# A nanobody against the transcriptional regulator TtgR

A leucine on a helix of TtgR, an HTH-type transcriptional regulator from Burkholderiales, offers a hydrophobic foothold to several side chains of the starting nanobody. All structures here are models, and every effect on binding is predicted from them rather than measured.

Target sequence: MARRTKEEALATRELILDAAERVFHQRGVSRTSLQEIAKDAGLTRGAIYWHFDNKGELFHAMMERVTLPMMARMTEITPDDEARPLDKIRRNTATALRQVATEPQVRRVFEIAMQKVEYVDEMQEMQQRKISGRNECMDDMQRLLQIAQQLGHIKADAHLRNATIGLFALVGGIKYNWLLDPQAFDLEAVGLATLDAYLAGLKTSSVV

Starting nanobody: EVQLVESGGGLVQAGGSLRLSCVASGIIDDDSRQAWYRQPPGNERDWVATIKGLSMAYADSVKGRFTVSRDNAKNTLYLQMNSLEPEDTATYYCWDSKKKIWGQGTLVTVSS

Modelled complex:
């Protein structure tokens, strides 16, 4: 078999990920085999195994292609963000919700991840990777809440980890319900209104 | 203890190419997200590109023109910048997610 250049190997990897998005979306992760993905991509089963050890690794790589740019934007805190950490949380949330609502690849990947995967059998190890990724995201969000607390923007006695878990669950739940029925509401508008209500409960008391 | 040092910046004409390097003085984990950011004169620092293992992501403004890569043997992160435009003028920084550290930056100036 002829050796591939680095560029050709990366291009083939992208084709496999595109096929995974299509087949996982149509059949769910549990009911999809690597051979079915190879067939959809116009590749051999051996070509798939050259790039991915198993279905779980392929699923994880498919997720990372979407979540990597999102996490990059969330983890960078500028001096302006340090002065207005709640605004940063709001902007990051708005951007993420807009991407889910308006970018077909992002929407498709989140539909798979939230509604079409079971973390059992060969996928069981991927649950730990999902937990690790979630915790990294929550740690970054909690850092912004900690800055807000230090600045007096949120209550001094707020339990930051509990607040972070609640915030993450709230945004996740709104995304999940929208993906079930995208015509039911405006994802960004409702998500930001709900976020604003949640943050209001954390903020230092305002004079009414 | 780990330090990131960027190099390869300079003056280049529009349409030209540069390759930036970011050498780490210590171990960089495969699980770490490594990224390039840039700060145009008088502006905020903007995300450019990220790599984690074999996964790569790019800002829309550089997609198709810039390529991020990593050479683990040399402990070096690269940014290949092609078809440079005057708006690419900035100080370019590398970032490591697990260490939470920035490099000191390398200036790229693209003349029209």
């Amino acid at each position: 078999m002829a050796r591939r250049t680095k560029e050709e190997a990366l291009a083939t990897r992208e084709l496999i990920l595109d096929a995974a998005e299509r087949v996982f979306h149509q059949r769910g992760v549990s009911r999809t085999s690597l051979q079915e993905i190879a067939k959809d991509a116009g590749l051999t089963r051996g070509a798939i195994y050259w790039h991915f050890d198993n279905k779980g690794e392929l699923f994880h790589a498919m997720m990372e292609r979407v979540t990597l740019p999102m996490m990059a934007r969330m983890t960078e805190i500028t001096p302006d963000d340090e002065a207005r950490p709640l605004d940063k949380i709001r902007r990051n949330t708005a951007t993420a919700l807009r991407q889910v609502a308006t970018e077909p690849q992002v929407r498709r990947v989140f539909e798979i991840a939230m509604q079409k995967v079971e973390y059992v059998d060969e996928m069981q190890e991927m649950q730990q990777r999902k937990i690790s990724g979630r915790n990294e995201c929550m740690d970054d969000m909690q850092r912004l809440l900690q800055i807000a607390q230090q600045l007096g923007h949120i209550k001094a006695d707020a339990h930051l980890r509990n607040a972070t878990i609640g915030l993450f669950a709230l945004v996740g739940g709104i995304k999940y319900n929208w993906l079930l029925d995208p015509q039911a509401f405006d994802l960004e508008a409702v998500g930001l209104a709900t976020l604003d209500a949640y943050l209001a409960g954390l903020k230092t008391s305002s004079v009414v | 203890e780990v330090q990131l040092v960027e190099s390869g910046g300079g003056l280049v004409q529009a349409g030209g190419s540069l390759r930036l390097s970011c050498v780490a003085s210590g171990i960089i984990d495969d699980d770490s997200r490594q990224a390039w950011y840039r700060q145009p004169p008088g502006n905020e620092r903007d995300w450019v590109a990220t790599i984690k293992g074999l996964s790569m992501a790019y800002a829309d403004s550089v997609k198709g023109r810039f390529t991020v890569s990593r050479d683990n043997a040399k402990n070096t992160l690269y940014l290949q910048m092609n078809s440079l435009e005057p708006e690419d003028t900035a100080t370019y920084y590398c970032w490591d997610s697990k260490k939470k550290i920035w490099g000191q930056g390398t200036l790229v100036t693209v003349s029209s």

Numbering is sequential along each chain and follows no antibody scheme. Mutations are always in the nanobody, and each candidate is built on and compared with the reference, the best design so far.

## The Leu68 helix and the acidic residues nearby

The first candidate combines R33V, T50W and K52N. In the reference, Arg33 of CDR1 lies against the target's Leu68 and Met71 and forms a salt bridge with Glu136. In CDR2, Thr50 and Lys52 also touch Leu68, and Lys52 pairs with the target's Glu64. The combination is computed to be strongly unfavorable, with no reliable pose. Lost charge pairs or crowding by tryptophan could be responsible.

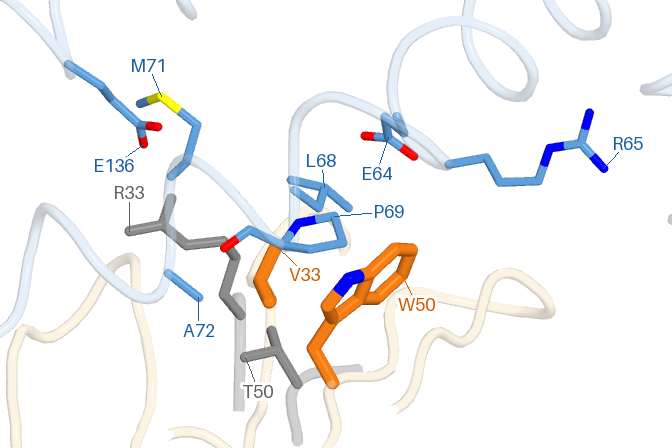
R33V and T50W near the target's Leu68, Met71 and Glu136, with old side chains gray, new ones orange and target residues blue. Dashes in these pictures mark polar contacts in a single prediction; some don't hold up in repeat predictions, and the text doesn't count them.

T50V and K52I alter the same CDR2 neighbors of Leu68, while K100Y replaces a CDR3 lysine that pairs with the target's Asp140 and sits near the like-charged Arg143. The computed effect is unfavorable. Val50 touches Leu68 and Ala72, Ile52 keeps Leu68, and Tyr100 rests on Arg143. Both lysine salt bridges are gone, which the new packing apparently does not repay.

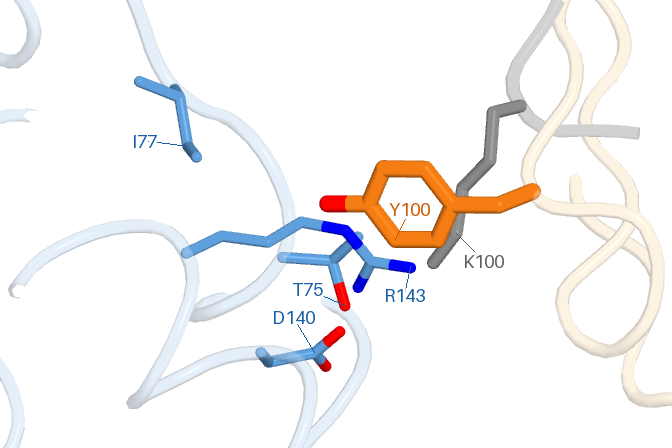
K100Y beside the target's Asp140 and Arg143.

S97R lengthens a CDR3 serine that only grazes the target's Glu136. It is computed to be neutral. Arg97 forms salt bridges with Glu136 and Asp140 and a hydrogen bond to the Glu136 backbone, but the nanobody's Lys100 loses Asp140. The gain and loss may cancel.

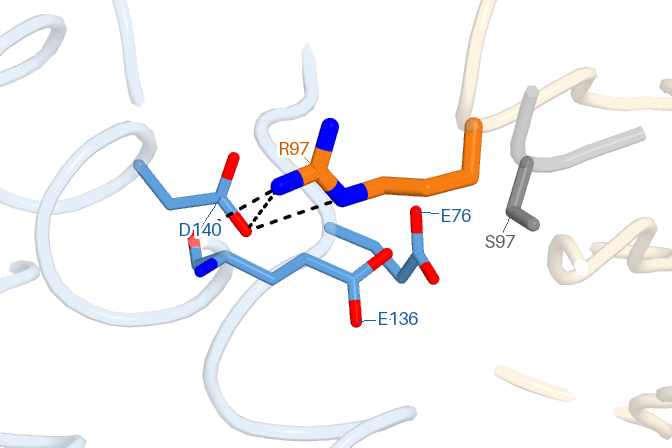
S97R with the target's Glu136 and Asp140.

The next candidate pairs M56S, at a CDR2 methionine touching the target's Leu10, with K100R, at the partner of Asp140. Computed binding is essentially unchanged. Ser56 just brushes Leu68 and Arg100 retains the salt bridge, so the reference stays.

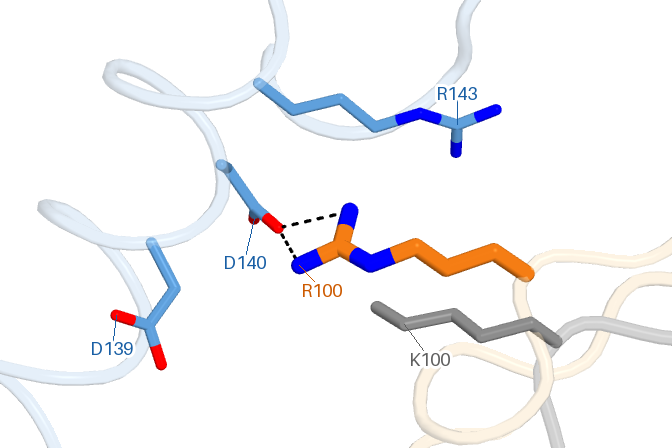
K100R near the target's Asp139, Asp140 and Arg143.

## CDR2 along Glu64, Leu68 and Pro69

S55N and A57M change a serine hydrogen-bonded to the target's Glu64 and an alanine resting on Pro69, while K100D reverses the charge facing Asp140. Together they are computed to be very unfavorable, and no dependable pose emerges. Repulsion from Asp140 is plausible, as is crowding at Pro69.

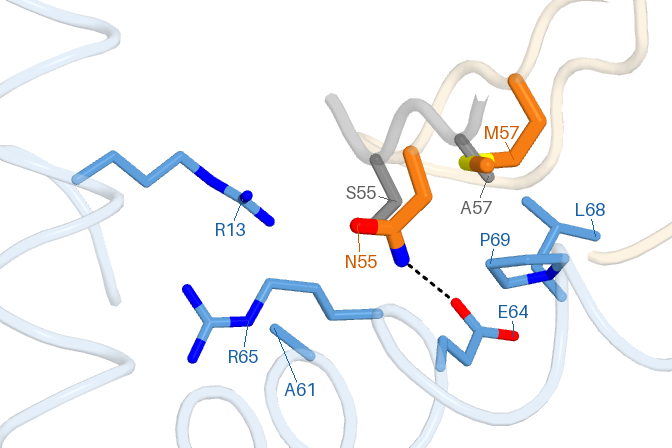
S55N and A57M along the target's Glu64, Leu68 and Pro69.

T50P, L54I and S55P all fall in CDR2, where Thr50 touches the target's Leu68, Leu54 skims Arg13 and Ser55 bonds to Glu64. This candidate is also computed to be strongly unfavorable and cannot be placed with confidence. Proline restricts the backbone and lacks an amide hydrogen, so these substitutions may distort the strand and loop.

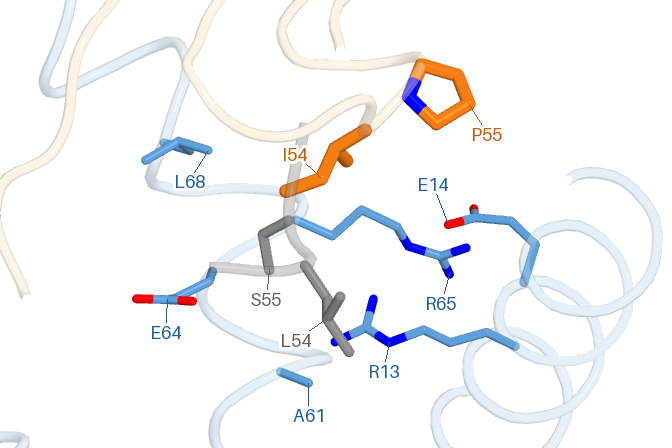
S55P and L54I, laid onto the reference pose, near the target's Arg13, Glu64 and Leu68.

R33N, S55L and K100R change the nanobody's partners for the target's Glu136, Glu64 and Asp140, respectively. The set is computed to be unfavorable. Leu55 packs against Glu64, Arg65 and Leu68, and Arg100 keeps Asp140, but Asn33 hardly reaches Leu68. The likely costs are the lost packing and salt bridge at position 33 and the lost hydrogen bond at 55.

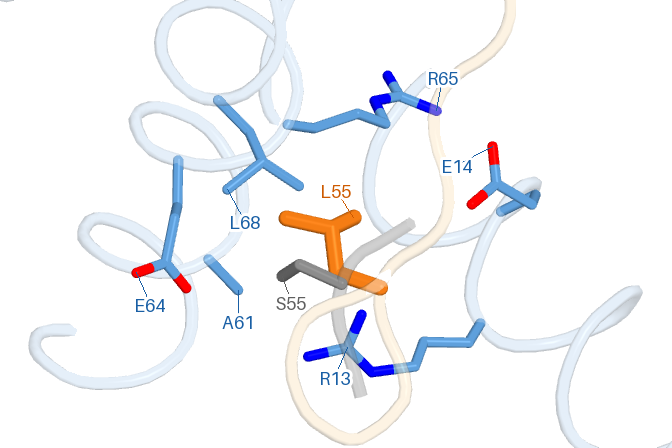
S55L against the target's Glu64, Arg65 and Leu68.

Another candidate changes the same three partners of Glu136, Glu64 and Asp140 through R33S, S55H and K100W. Here the computed result is sharply unfavorable, without a trustworthy pose. Removing both positive charges while shrinking position 33 may leave too little to hold the nanobody.

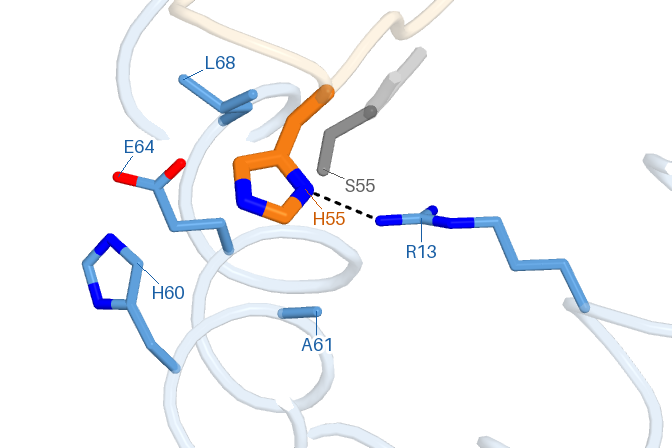
S55H near the target's Ala61, Glu64 and Leu68.

T50D alone replaces the threonine lying on the target's Leu68. It is computed to be strongly unfavorable, and the pose becomes uncertain. A carboxylate pressed against this hydrophobic surface would probably shed water without gaining a charged partner.

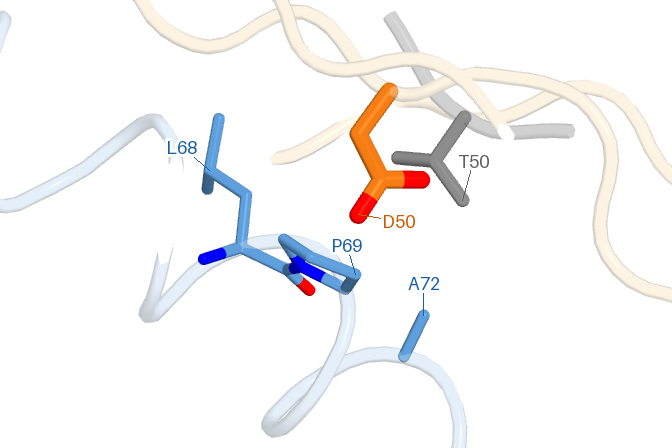
T50D facing the target's Leu68, Pro69 and Ala72.

## CDR1, CDR3 and the Asp140 helix

D30S changes a CDR1 aspartate with no lasting target contact, and K100R again replaces the lysine paired with the target's Asp140. The pair is computed to be favorable and becomes the reference. Ser30 stays out of contact, while Arg100 keeps the salt bridge and packs against Asp140 and Arg143. The nanobody's Arg45 and Trp95 also gain contacts with Glu76 and Thr75, respectively. Removing a negative charge may suit this acidic site, but neither mutation is tested alone, and K100R with M56S is neutral.

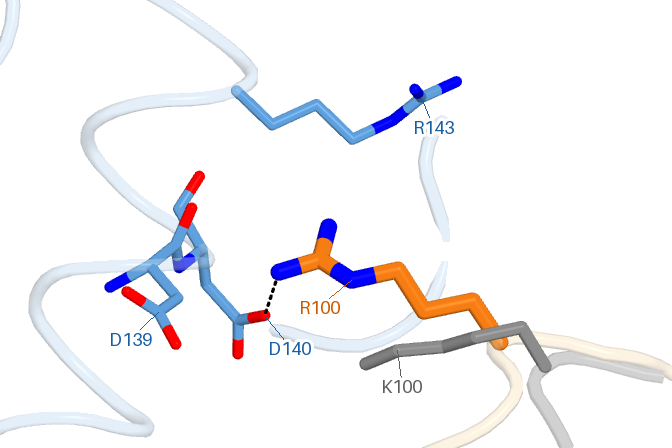
K100R beside the target's Asp139, Asp140 and Arg143.

R33F, Q34M and S97R come next. In this reference, Arg33 touches the target's Leu68 and Met71, hydrogen-bonds to Thr75 and pairs with Glu136. Gln34 has no steady target contact, and Ser97 hydrogen-bonds to Glu136. The candidate is computed to be strongly favorable, and all three mutations carry forward.

Phe33 covers Leu68, Met71, Ala72 and Thr75, while Met34 remains off the interface. Arg97 packs against Met71, Thr75 and Glu136, bonds to the Glu136 backbone and pairs with Asp140. The nanobody's Lys52 loses its bridge to Glu64. The work may now be better divided, with a ring on the hydrophobic patch and an arginine serving the acidic helix, although no single mutation can be credited.

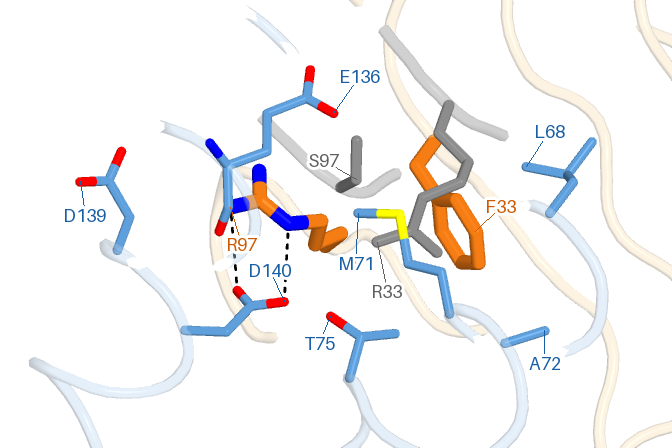
R33F and S97R among the target's Leu68, Met71, Thr75, Glu136 and Asp140.

K99R changes a CDR3 lysine that makes no sustained contact with the target. The computed effect is unfavorable. Arg99 makes none either, but the nanobody's Arg100 and Trp102 lose hydrogen bonds to the backbone at Asp139 and Ile77, and Trp95 leaves Glu76. Arg45 and Lys52 gain salt bridges elsewhere on the target, so the cause is probably indirect, perhaps a shift of the loop.

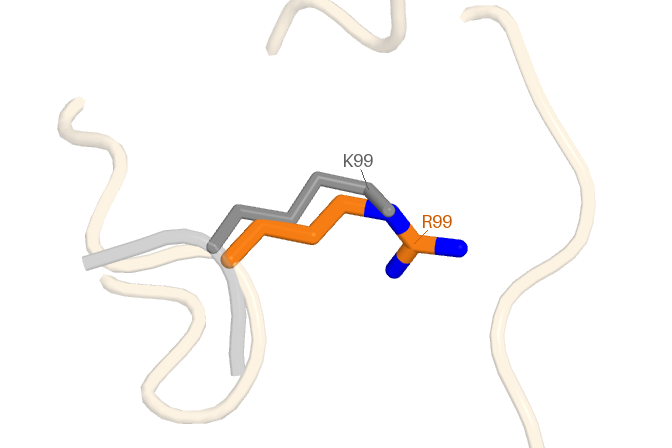
K99R, with no target residue close enough to be drawn.

## Side chains around Leu68 and Met71

M56I replaces a CDR2 methionine that now only brushes the target's Leu68. It is computed to be favorable and joins the reference. Ile56 touches Leu68 just as lightly, so the contacts do not explain the gain.

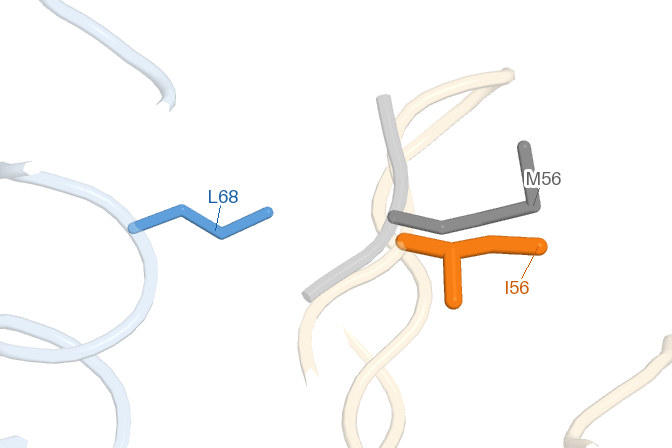
M56I near the target's Leu68.

F33S removes the ring covering the target's Leu68, Met71, Ala72 and Thr75. This mutation is computed to be highly unfavorable. Ser33 holds no steady contact, and the framework's Tyr37 and Asp46 lose their contacts with Glu76 and Arg73, despite salt bridges gained elsewhere. Because the change is isolated, it is good evidence that the ring anchors the modelled interface.

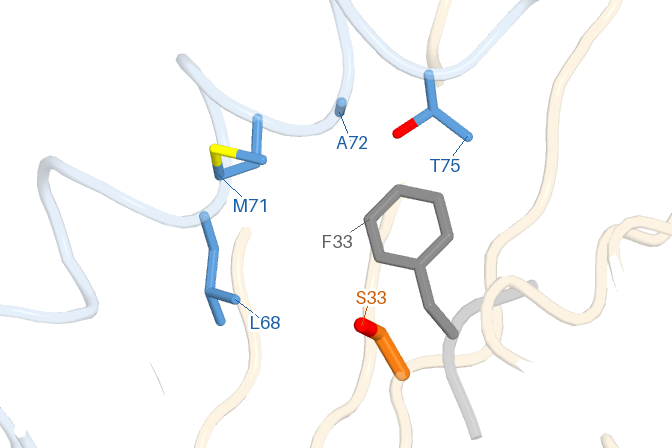
F33S opposite the target's Leu68, Met71, Ala72 and Thr75.

I56L, A57V and R97K are conservative mutations. Ile56 grazes the target's Leu68, Ala57 rests on Leu68 and Pro69, and Arg97 spans Met71, Thr75, Glu136 and Asp140. Their combined effect is computed to be unfavorable. Leu56 drifts out of contact, Val57 keeps the same neighbors, and Lys97 retains all its predecessor's partners except Glu136. Arginine's broader guanidinium group may bridge this region better, though the CDR2 changes could contribute.

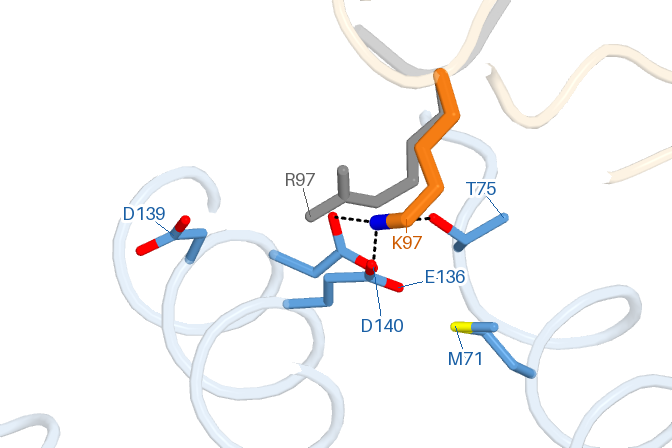
R97K among the target's Met71, Thr75, Glu136 and Asp140.

F33L and T50W replace the ring on the hydrophobic patch and the threonine beside the target's Leu68. The computed outcome is strongly unfavorable, with no convincing pose. Both candidates containing Trp50 behave this way, which suggests crowding, but Leu33 may also cover the patch poorly.

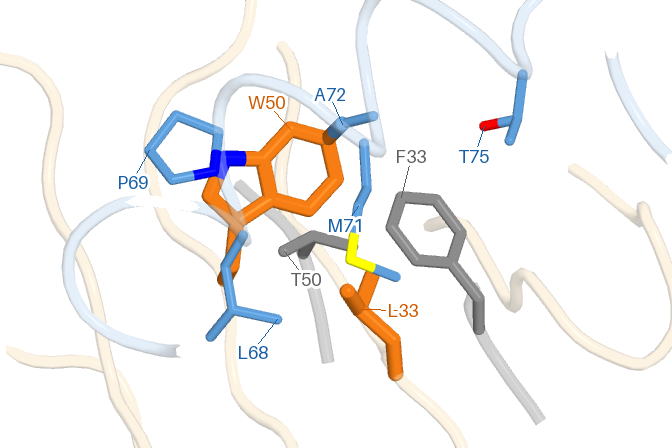
F33L and T50W near the target's Leu68, Pro69, Met71 and Ala72.

## The complete interface

The best design carries D30S, R33F, Q34M, M56I, S97R and K100R. It is computed to be far more favorable than the start, with a confidently predicted interface.

Final nanobody: EVQLVESGGGLVQAGGSLRLSCVASGIIDSDSFMAWYRQPPGNERDWVATIKGLSIAYADSVKGRFTVSRDNAKNTLYLQMNSLEPEDTATYYCWDRKKRIWGQGTLVTVSS

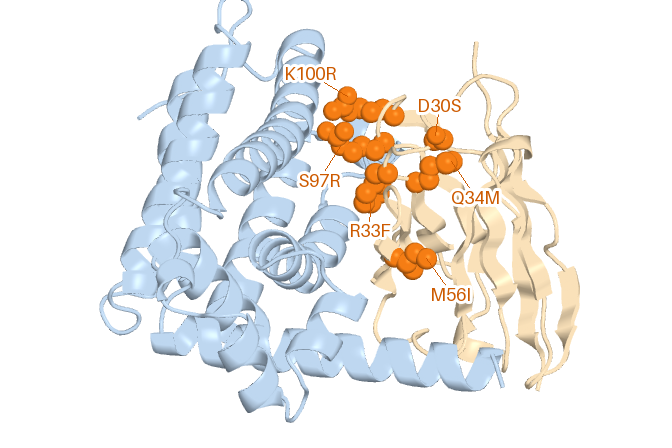
The final complex, with the target pale blue, the nanobody pale orange and side chains that differ from the start as orange spheres.

## What TtgR wants from a binder

The predictions favor an aromatic ring at nanobody position 33, over the target's Leu68, Met71, Ala72 and Thr75. They favor arginines at 97 and 100, which share the target's Asp140 and bond to the backbone at Glu136 and Asp139, respectively.

In CDR2, the favored pattern is a small, uncharged Thr50 on the target's Leu68, Lys52 reaching Glu136, Ser55 bonded to Glu64 and Ala57 on Leu68 and Pro69. Isoleucine is preferred to methionine at 56. The nanobody's Tyr37, Trp47, Trp95 and Trp102 cover the target from Pro69 to Thr78, and Asp46 pairs with Arg73, but none of these is varied.

The clearest things to avoid are aspartate at 50, serine at 33 and arginine at 99, each computed to be unfavorable alone. Tryptophan at 50, prolines in CDR2 and loss of the positive charge at 100 also look risky, though that evidence comes only from combined mutations.